Researcher: How does this 82-residue minibinder sit on its target, a PadR family transcriptional regulator from a Candidatus Diapherotrites archaeon?

Target: MPKANTLFLNLLETRALWIIAQKPLHGYAILKELNRNRKRKTTNGTLYPILQKLQRLKLVQLKSKGAREKKTYSITAKGRKTLGEACKELCIAFESIFQDFVCRTCGARVERKR

Starting design: SDDQEEVVERMIRAAERLLEKVEDPENKRIIRELIRALKNNESLARILSLMKRLAKNMGGDMSEEEYELIAEIANLGFALFQ

Modelled complex:
């Protein structure tokens, strides 16, 4: 069964996962990064269901649950694998079009067929 | 045009422009499905499957204009990981 065919995240959820992959962040910082250079701002009402979904799918984990500490989201090994598969599948989708395509994000090289 | 526009909205517009240029009926159907999937916030798996079908069907028979629009959609997809 192809692992990439089980990606249940939409584009915004995938973007959020990518942001968390760069470094552990609390919810405010994730929201701020999601809204960088955007005219239409995503809100906490949209973000927190996304974070709950990512956590439920075990793509991120919550740390620093102390009584006084802010919750920090960090990516899991499963989350990193999910991002890698998504990037690889995107690269493969266009392999017939692009000669010597190299994905800058994952480093996967897509060779032209023929 | 608008550098701060959401990636999804830019992908939809690029796909709509591609729909206007493509003549093959099967490719038109795939592009319409892609536009619907983007507008409905469907899963990445669905969007990637549609993009794979489109790239396979358009293959080596693309006009220059079709190629540039497909490249634009691909680049916008990779912008998710920037």
């Amino acid at each position: 069964m192809p692992k990439a065919n089980t990606l249940f995240l939409n584009l915004l959820e995938t973007r959020a996962l990518w942001i968390i992959a760069q470094k552990p962040l609390h919810g405010y910082a994730i929201l701020k990064e999601l809204n960088r250079n955007r005219k239409r701002k995503t809100t906490n009402g949209t973000l927190y269901p996304i974070l709950q979904k990512l956590q439920r799918l075990k793509l991120v984990q919550l740390k620093s649950k102390g009584a006084r500490e802010k919750k920090t989201y960090s990516i899991t090994a499963k989350g990193r694998k999910t991002l890698g598969e998504a990037c690889k599948e995107l690269c493969i989708a266009f392999e017939s079009i692009f000669q010597d395509f190299v994905c800058r994000t994952c480093g996967a090289r897509v060779e032209r067929k023929r | 045009s608008d550098d701060q526009e959401e990636v999804v909205e830019r992908m939809i517009r690029a796909a709509e422009r591609l729909l206007e240029k493509v003549e093959d009926p099967e490719n038109k159907r795939i592009i319409r499905e892609l536009i619907r999937a983007l507008k409905n916030n469907e899963s990445l798996a669905r969007i990637l499957s549609l993009m794979k079908r489109l790239a396979k069907n358009m293959g080596g028979d693309m006009s220059e204009e079709e190629y540039e629009l497909i490249a634009e959609i691909a680049n916008l997809g990779f912008a998710l990981f920037q």

Modeller: Every structure and binding outcome here is a prediction, with no experimental measurement behind it. Binder helices 3 and 4 cover a hydrophobic stretch of the target that includes L90, F94, I97 and F98. The binder's C-terminal backbone hydrogen-bonds to target R15 and W18, while helix 1 meets the basic loop around target R38.

Researcher: The first mutant has E to Y at position 42 and F to I at position 78. Binder E42, in a loop, grazes target N10, and F78, on helix 4, rests against target L90, C91, F101 and C103. Does the modelled complex tighten or loosen?

Modeller: It loosens, and no reliable pose emerges. Isoleucine may cover less of that patch than the ring does, though either mutation could be responsible.

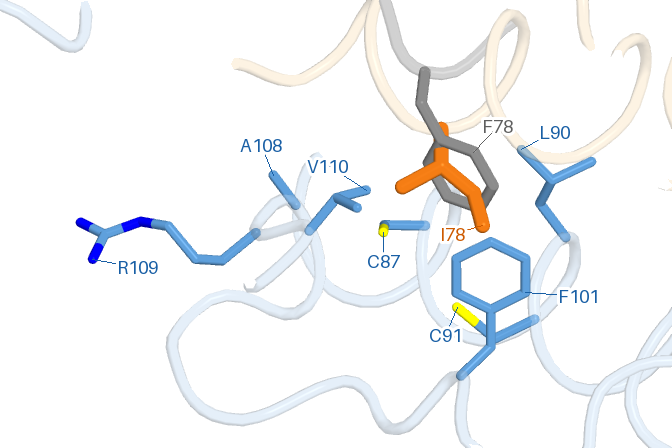
F to I at position 78 near target L90, C91 and F101, with the old side chain gray, the new one orange and target residues blue. Here and below, any dashes link polar atoms that lie close in one sampled model; some don't hold up in repeat predictions, and the text doesn't count them.

Researcher: Next come F to R at position 78, L to N at 80 and Q to K at 82. Besides the F78 patch, this involves binder L80, which touches target L11, and the backbone bonds from 80 and 82 to target R15. Predicted gain, loss or no change?

Modeller: A large loss, with no dependable placement. Polar groups replace two hydrophobic contacts, and the added positive charge may repel target R15.

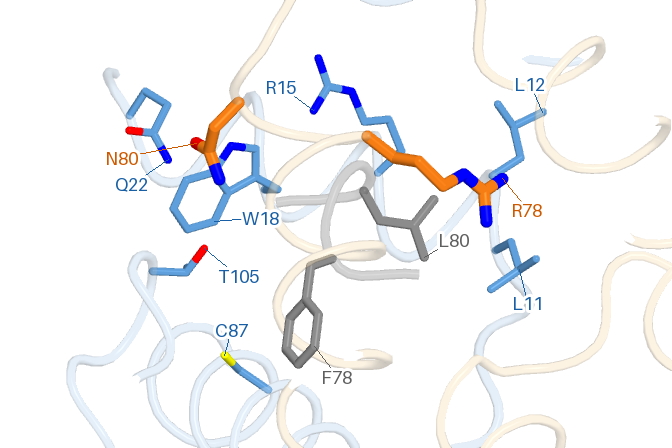
F to R at position 78 and L to N at 80, laid onto the earlier pose near target L11, R15 and W18.

Researcher: Take L to I at position 44, I to R at 70 and F to L at 78. Binder L44 meets target L7 and L9, I70 meets target F94 and I97, and F78 covers its patch. Is predicted binding gained or reduced?

Modeller: Reduced, and the pose is uncertain. Burying arginine's charge against hydrophobic residues is a plausible cause.

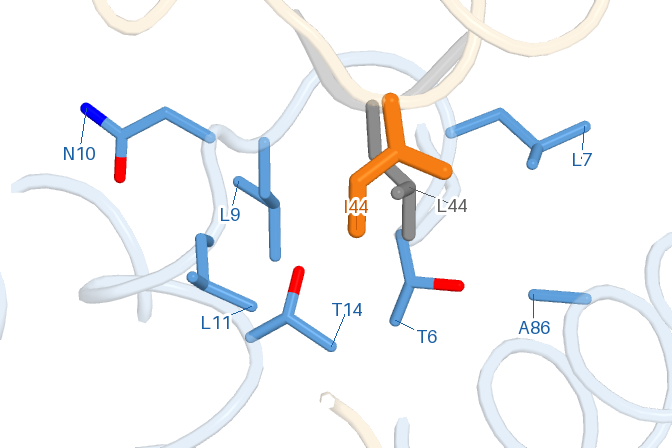
L to I at position 44 near target L7, L9 and L11.

Researcher: Suppose someone swaps in A to D at position 74 and F to Y at 81. Binder A74 faces target F94 and F98, while F81 nestles among target T14, W18, L83, A86 and C87. Is that a predicted upgrade?

Modeller: No, a steep downgrade, without a trustworthy pose. Both mutations probably put polar groups where shedding water is costly.

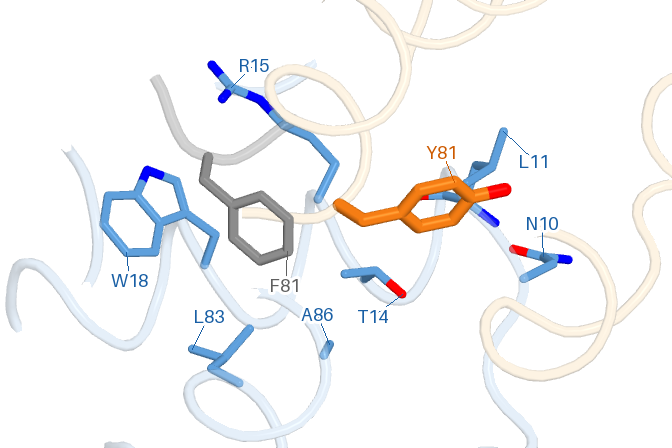
F to Y at position 81, laid onto the earlier pose near target T14, W18 and L83.

Researcher: What about K to R at position 52 and N to R at 57, on helix 3? Binder K52 forms a salt bridge with target E89 and touches target A93; N57 has no lasting contact. Is the computed complex tighter or looser?

Modeller: Looser, with no settled pose. Arginine keeps lysine's charge, so the contacts offer no clear explanation.

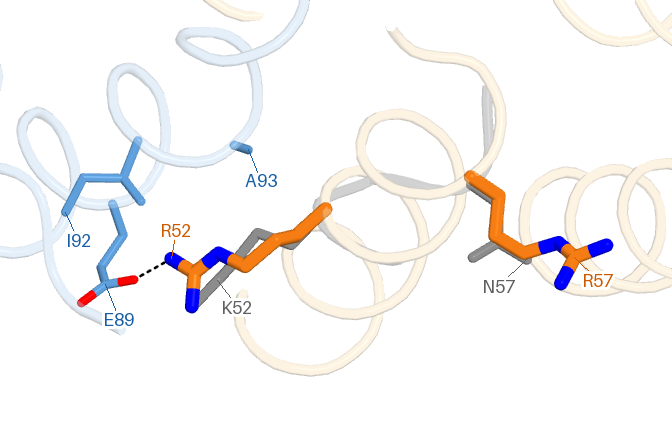
K to R at position 52 and N to R at 57, with target E89, I92 and A93.

Researcher: Now V to I at position 8 and A to V at 55. Binder V8 touches target L11, and binder A55 touches target I97. Gain, loss or no change in the prediction?

Modeller: A large loss, and the placement is unresolved. Both side chains grow, so crowding is possible, particularly from branched valine in a helix.

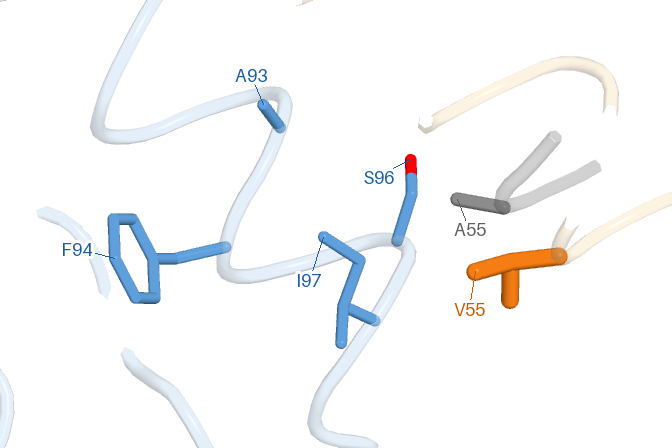
A to V at position 55 near target A93 and I97.

Researcher: Another mutant has E to Q at position 9 and I to K at 47. Binder E9 pairs with target R40; I47 has no steady target partner. Is binding expected to be gained or reduced?

Modeller: Sharply reduced, with no credible pose. Glutamine cannot keep the salt bridge, and lysine might disturb the binder's own packing around helix 3.

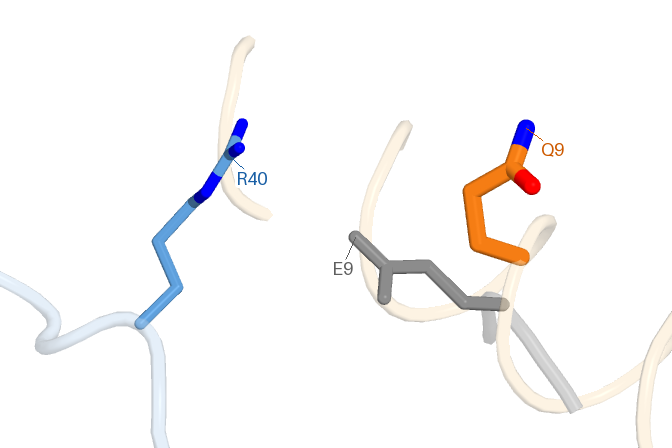
E to Q at position 9 beside target R40.

Researcher: Suppose we take E to Y at position 6, I to R at 47 and A to H at 74. Binder E6 pairs with target R38, I47 lacks a stable contact, and A74 faces target F94 and F98. An upgrade in the model?

Modeller: No, a major downgrade, leaving the pose in doubt. A charge pair is removed, and histidine may be too bulky or polar for alanine's spot.

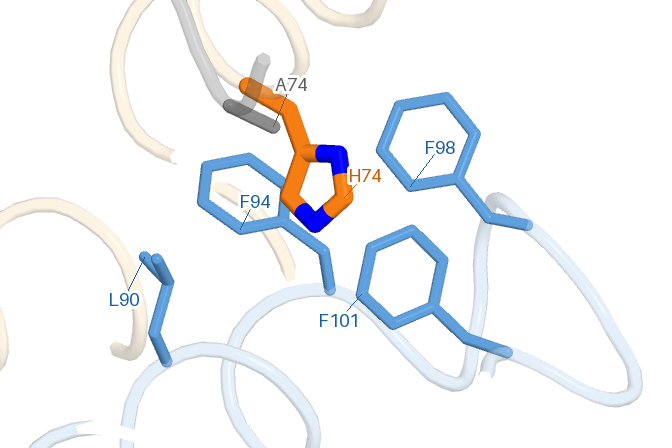
A to H at position 74 near target F94 and F98.

Researcher: Consider Y to L at position 67 and L to V at 80. Binder Y67 leans on target I97, and binder L80 on target L11. Do these tighten or loosen the modelled complex?

Modeller: They loosen it greatly, and no firm pose remains. Both replacements are hydrophobic but smaller, which suggests that reach and shape matter.

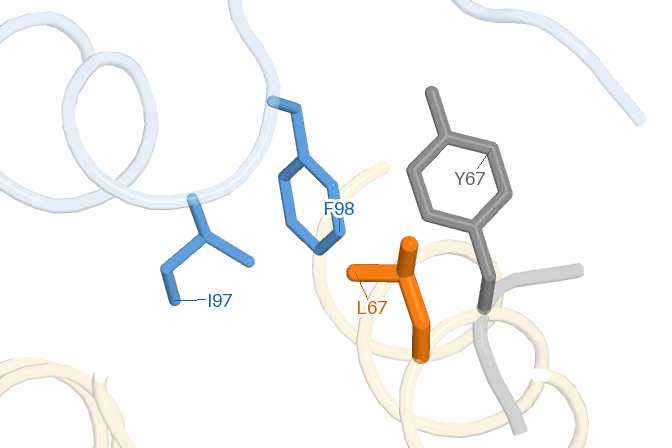
Y to L at position 67 near target I97 and F98.

Researcher: Next are Q to E at position 4, F to I at 78 and Q to H at 82. Binder Q4 lies along target N37 to K39, F78 covers its hydrophobic patch, and Q82's backbone bonds to target R15 and W18. Computed gain, loss or no change?

Modeller: A heavy loss, with no reliable placement. Losing the ring at 78 is again a suspect, but it never changes alone.

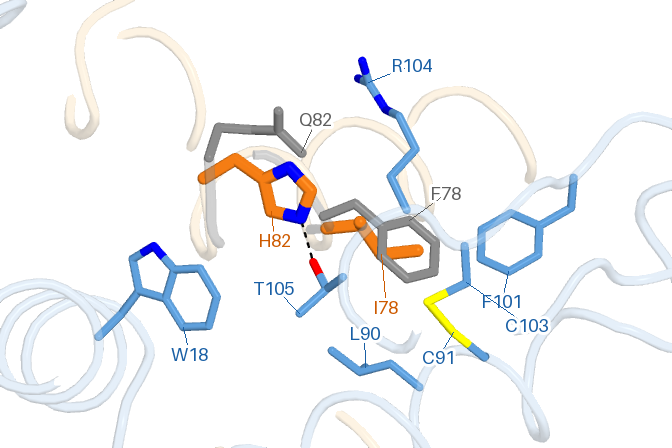
F to I at position 78 and Q to H at 82 near target W18, L90 and C91.

Researcher: And D to N at position 61 with A to M at 71? Binder D61 sits in a loop without steady target contact, and A71 touches target F98. Is predicted binding gained or reduced?

Modeller: Neither; it is about unchanged, so the starting design remains the incumbent. Methionine keeps target F98 and reaches target V110 and R112, while binder A45 loses its backbone bond to target L7. These effects may cancel.

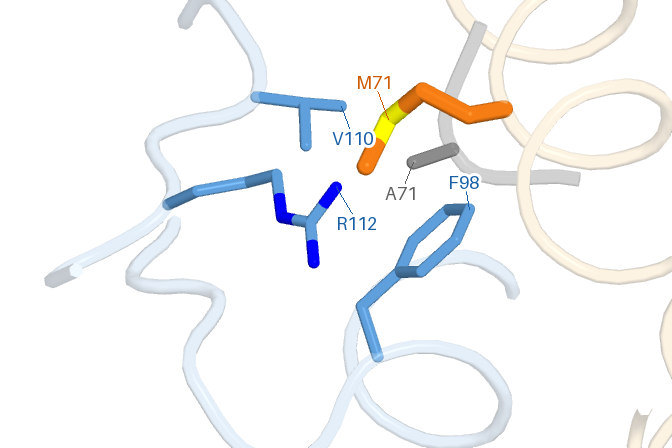
A to M at position 71 with target F98, V110 and R112.

Researcher: Suppose someone introduces Q to I at position 4 and G to L at 77. Binder Q4 holds the target loop, with a backbone bond to K39 there, and binder G77 only brushes target L90. Would predicted binding get an upgrade?

Modeller: Yes, a large one, and this mutant becomes the incumbent. The pose shifts: binder I4 settles against target L12 and R15, and binder D3 bonds to the backbone of target R36 and N37. Binder L77 reaches target L11, L90 and F94. Leucine probably fills a hydrophobic gap and steadies helix 4, though the two mutations' contributions cannot be separated.

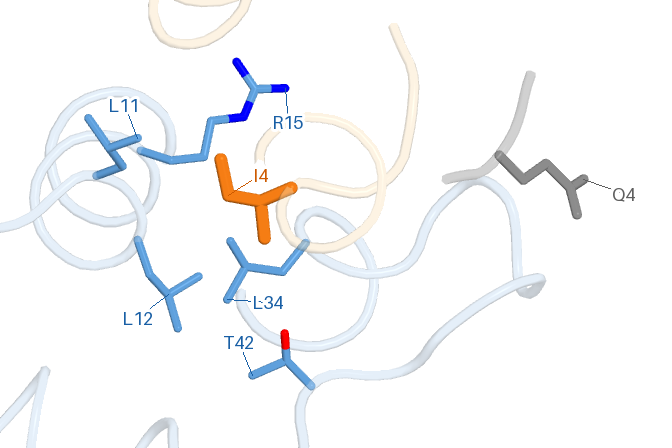
Q to I at position 4 near target L12 and R15, with the old binder laid onto the new pose.

Researcher: On that incumbent come D to I at position 2, A to S at 55 and A to L at 71. Binder D2 skims target N37, A55 touches target I97, and A71 touches target F98. Does the computed complex tighten or loosen?

Modeller: It tightens, and all three carry forward. Binder I2 meets target R15, L71 keeps target F98, and S55 keeps target I97 while hydrogen-bonding to the backbone of target A93. Binder D3 gives up its backbone bonds and joins E5 in salt bridges to target R38. Added packing and these polar pairings may share the credit.

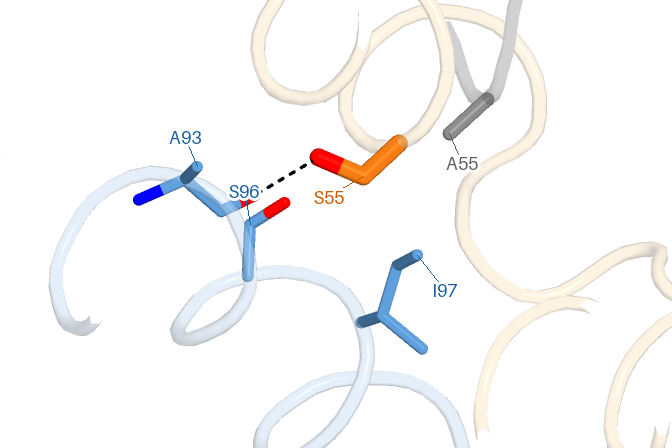
A to S at position 55 with target A93, S96 and I97.

Researcher: Now K to R at position 56, F to A at 81 and Q to G at 82. Binder K56 grazes target S96, F81 occupies the pocket by target W18, and Q82's backbone bonds to target R15. Expected gain, loss or no change?

Modeller: A large loss, with no convincing pose. Alanine likely leaves that pocket empty, and glycine may make the terminus floppier.

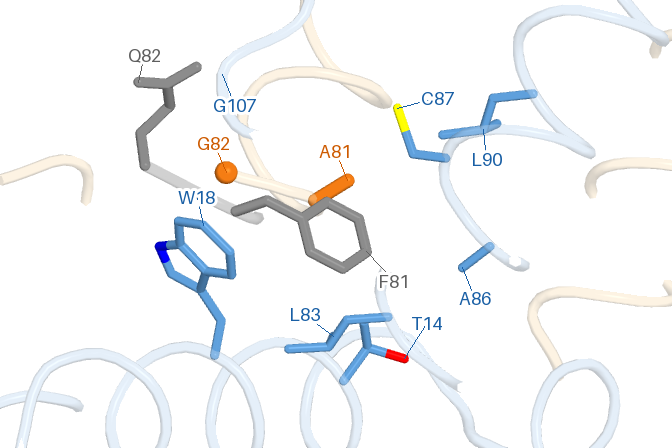
F to A at position 81 and Q to G at 82 near target T14, W18 and C87.

Researcher: Take M to Y at position 51 and F to N at 78. Binder M51 contacts target F94, and F78 contacts target L90 and C91. Is modelled binding gained or reduced?

Modeller: Reduced. Tyrosine adds target I97, but asparagine trades target L90 and C91 for F94, and binder A79 loses its bond to target R15. Lost hydrophobic coverage may outweigh the additions.

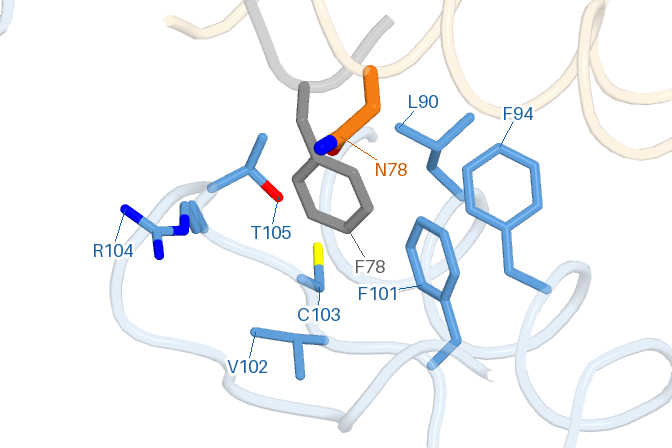
F to N at position 78 near target L90 and F94.

Researcher: Suppose the mutations are I to Y at position 70 and F to L at 81. Binder I70 touches target F94 and I97; F81 touches target T14, W18, A86, C87 and L90. A predicted upgrade?

Modeller: No, a severe downgrade. Tyrosine keeps both partners, whereas leucine retains only target L90 and adds a backbone bond to target T105. Binder A79 again loses target R15. An underfilled pocket seems the likeliest cause.

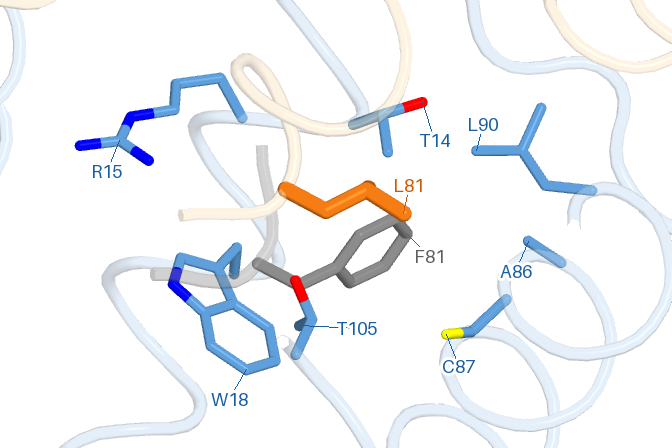
F to L at position 81 near target W18, L90 and T105.

Researcher: What of P to E at position 25 and K to R at 52? Binder P25, on helix 2, has no regular target contact, and K52 now rests on target I92 and A93. Tighter or looser in the model?

Modeller: Neither; the complex is about the same, and the incumbent stays. Glutamate finds no partner and arginine keeps lysine's, which probably explains it.

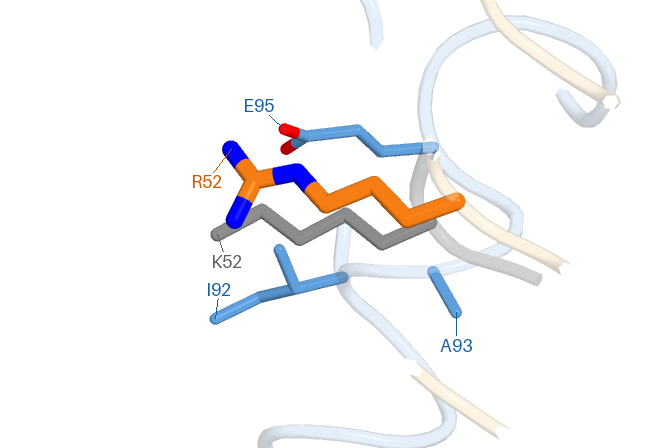
K to R at position 52 near target I92, A93 and E95.

Researcher: Then K to R at position 52 returns with N to R at 57, this time on the current incumbent. Binder K52 touches target I92 and A93, while N57 lacks a steady partner. Predicted gain, loss or no change?

Modeller: Essentially no change, so neither is kept. Binder R52 adds a salt bridge to target E95, perhaps too exposed to water to count for much. The same pair weakens predicted binding in the starting design, so its effect seems to depend on context.

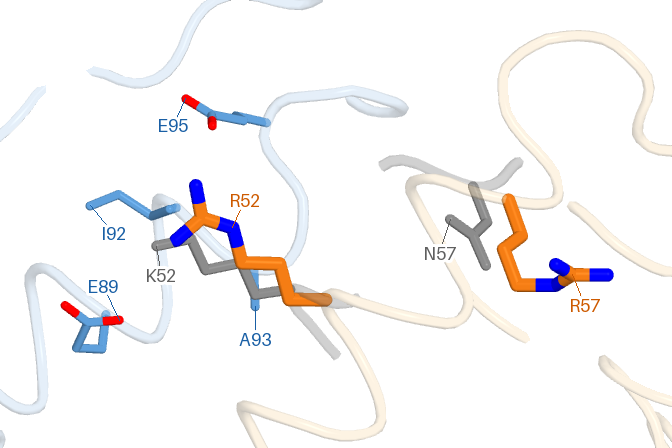
K to R at position 52 and N to R at 57, with target I92, A93 and E95.

Researcher: Which design comes out best overall?

Modeller: The incumbent, predicted to bind far better than the start. It carries D to I at position 2, Q to I at 4, A to S at 55, A to L at 71 and G to L at 77.

Final design: SIDIEEVVERMIRAAERLLEKVEDPENKRIIRELIRALKNNESLARILSLMKRLSKNMGGDMSEEEYELILEIANLLFALFQ

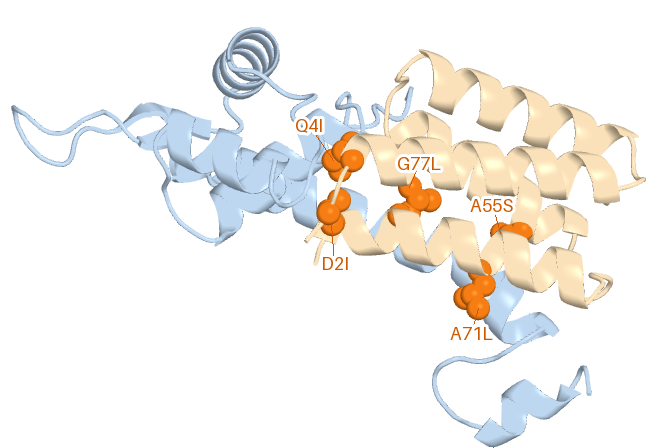
The whole final complex, with the target pale blue, the binder pale orange and side chains that differ from the start as orange spheres.

Researcher: So what does this target want from a binder?

Modeller: The predictions favor a broad hydrophobic face on helix 4. Binder Y67, I70, L71, A74 and L77 cover target L90, F94, I97 and F98, with phenylalanine at 78 against target L90 and C91 and at 81 beside target W18. They also favor isoleucines at binder positions 2 and 4 near target R15, acidic residues at 3 and 5 facing target R38, a small hydrogen-bonding residue at 55, and a C-terminal backbone that can reach target R15.

They disfavor replacing either phenylalanine, putting charge at binder positions 47, 70 or 74, and shrinking 67 or 80, while arginine at 52 brings no evident benefit. Because the mutations come in groups, each preference for a single position remains an inference.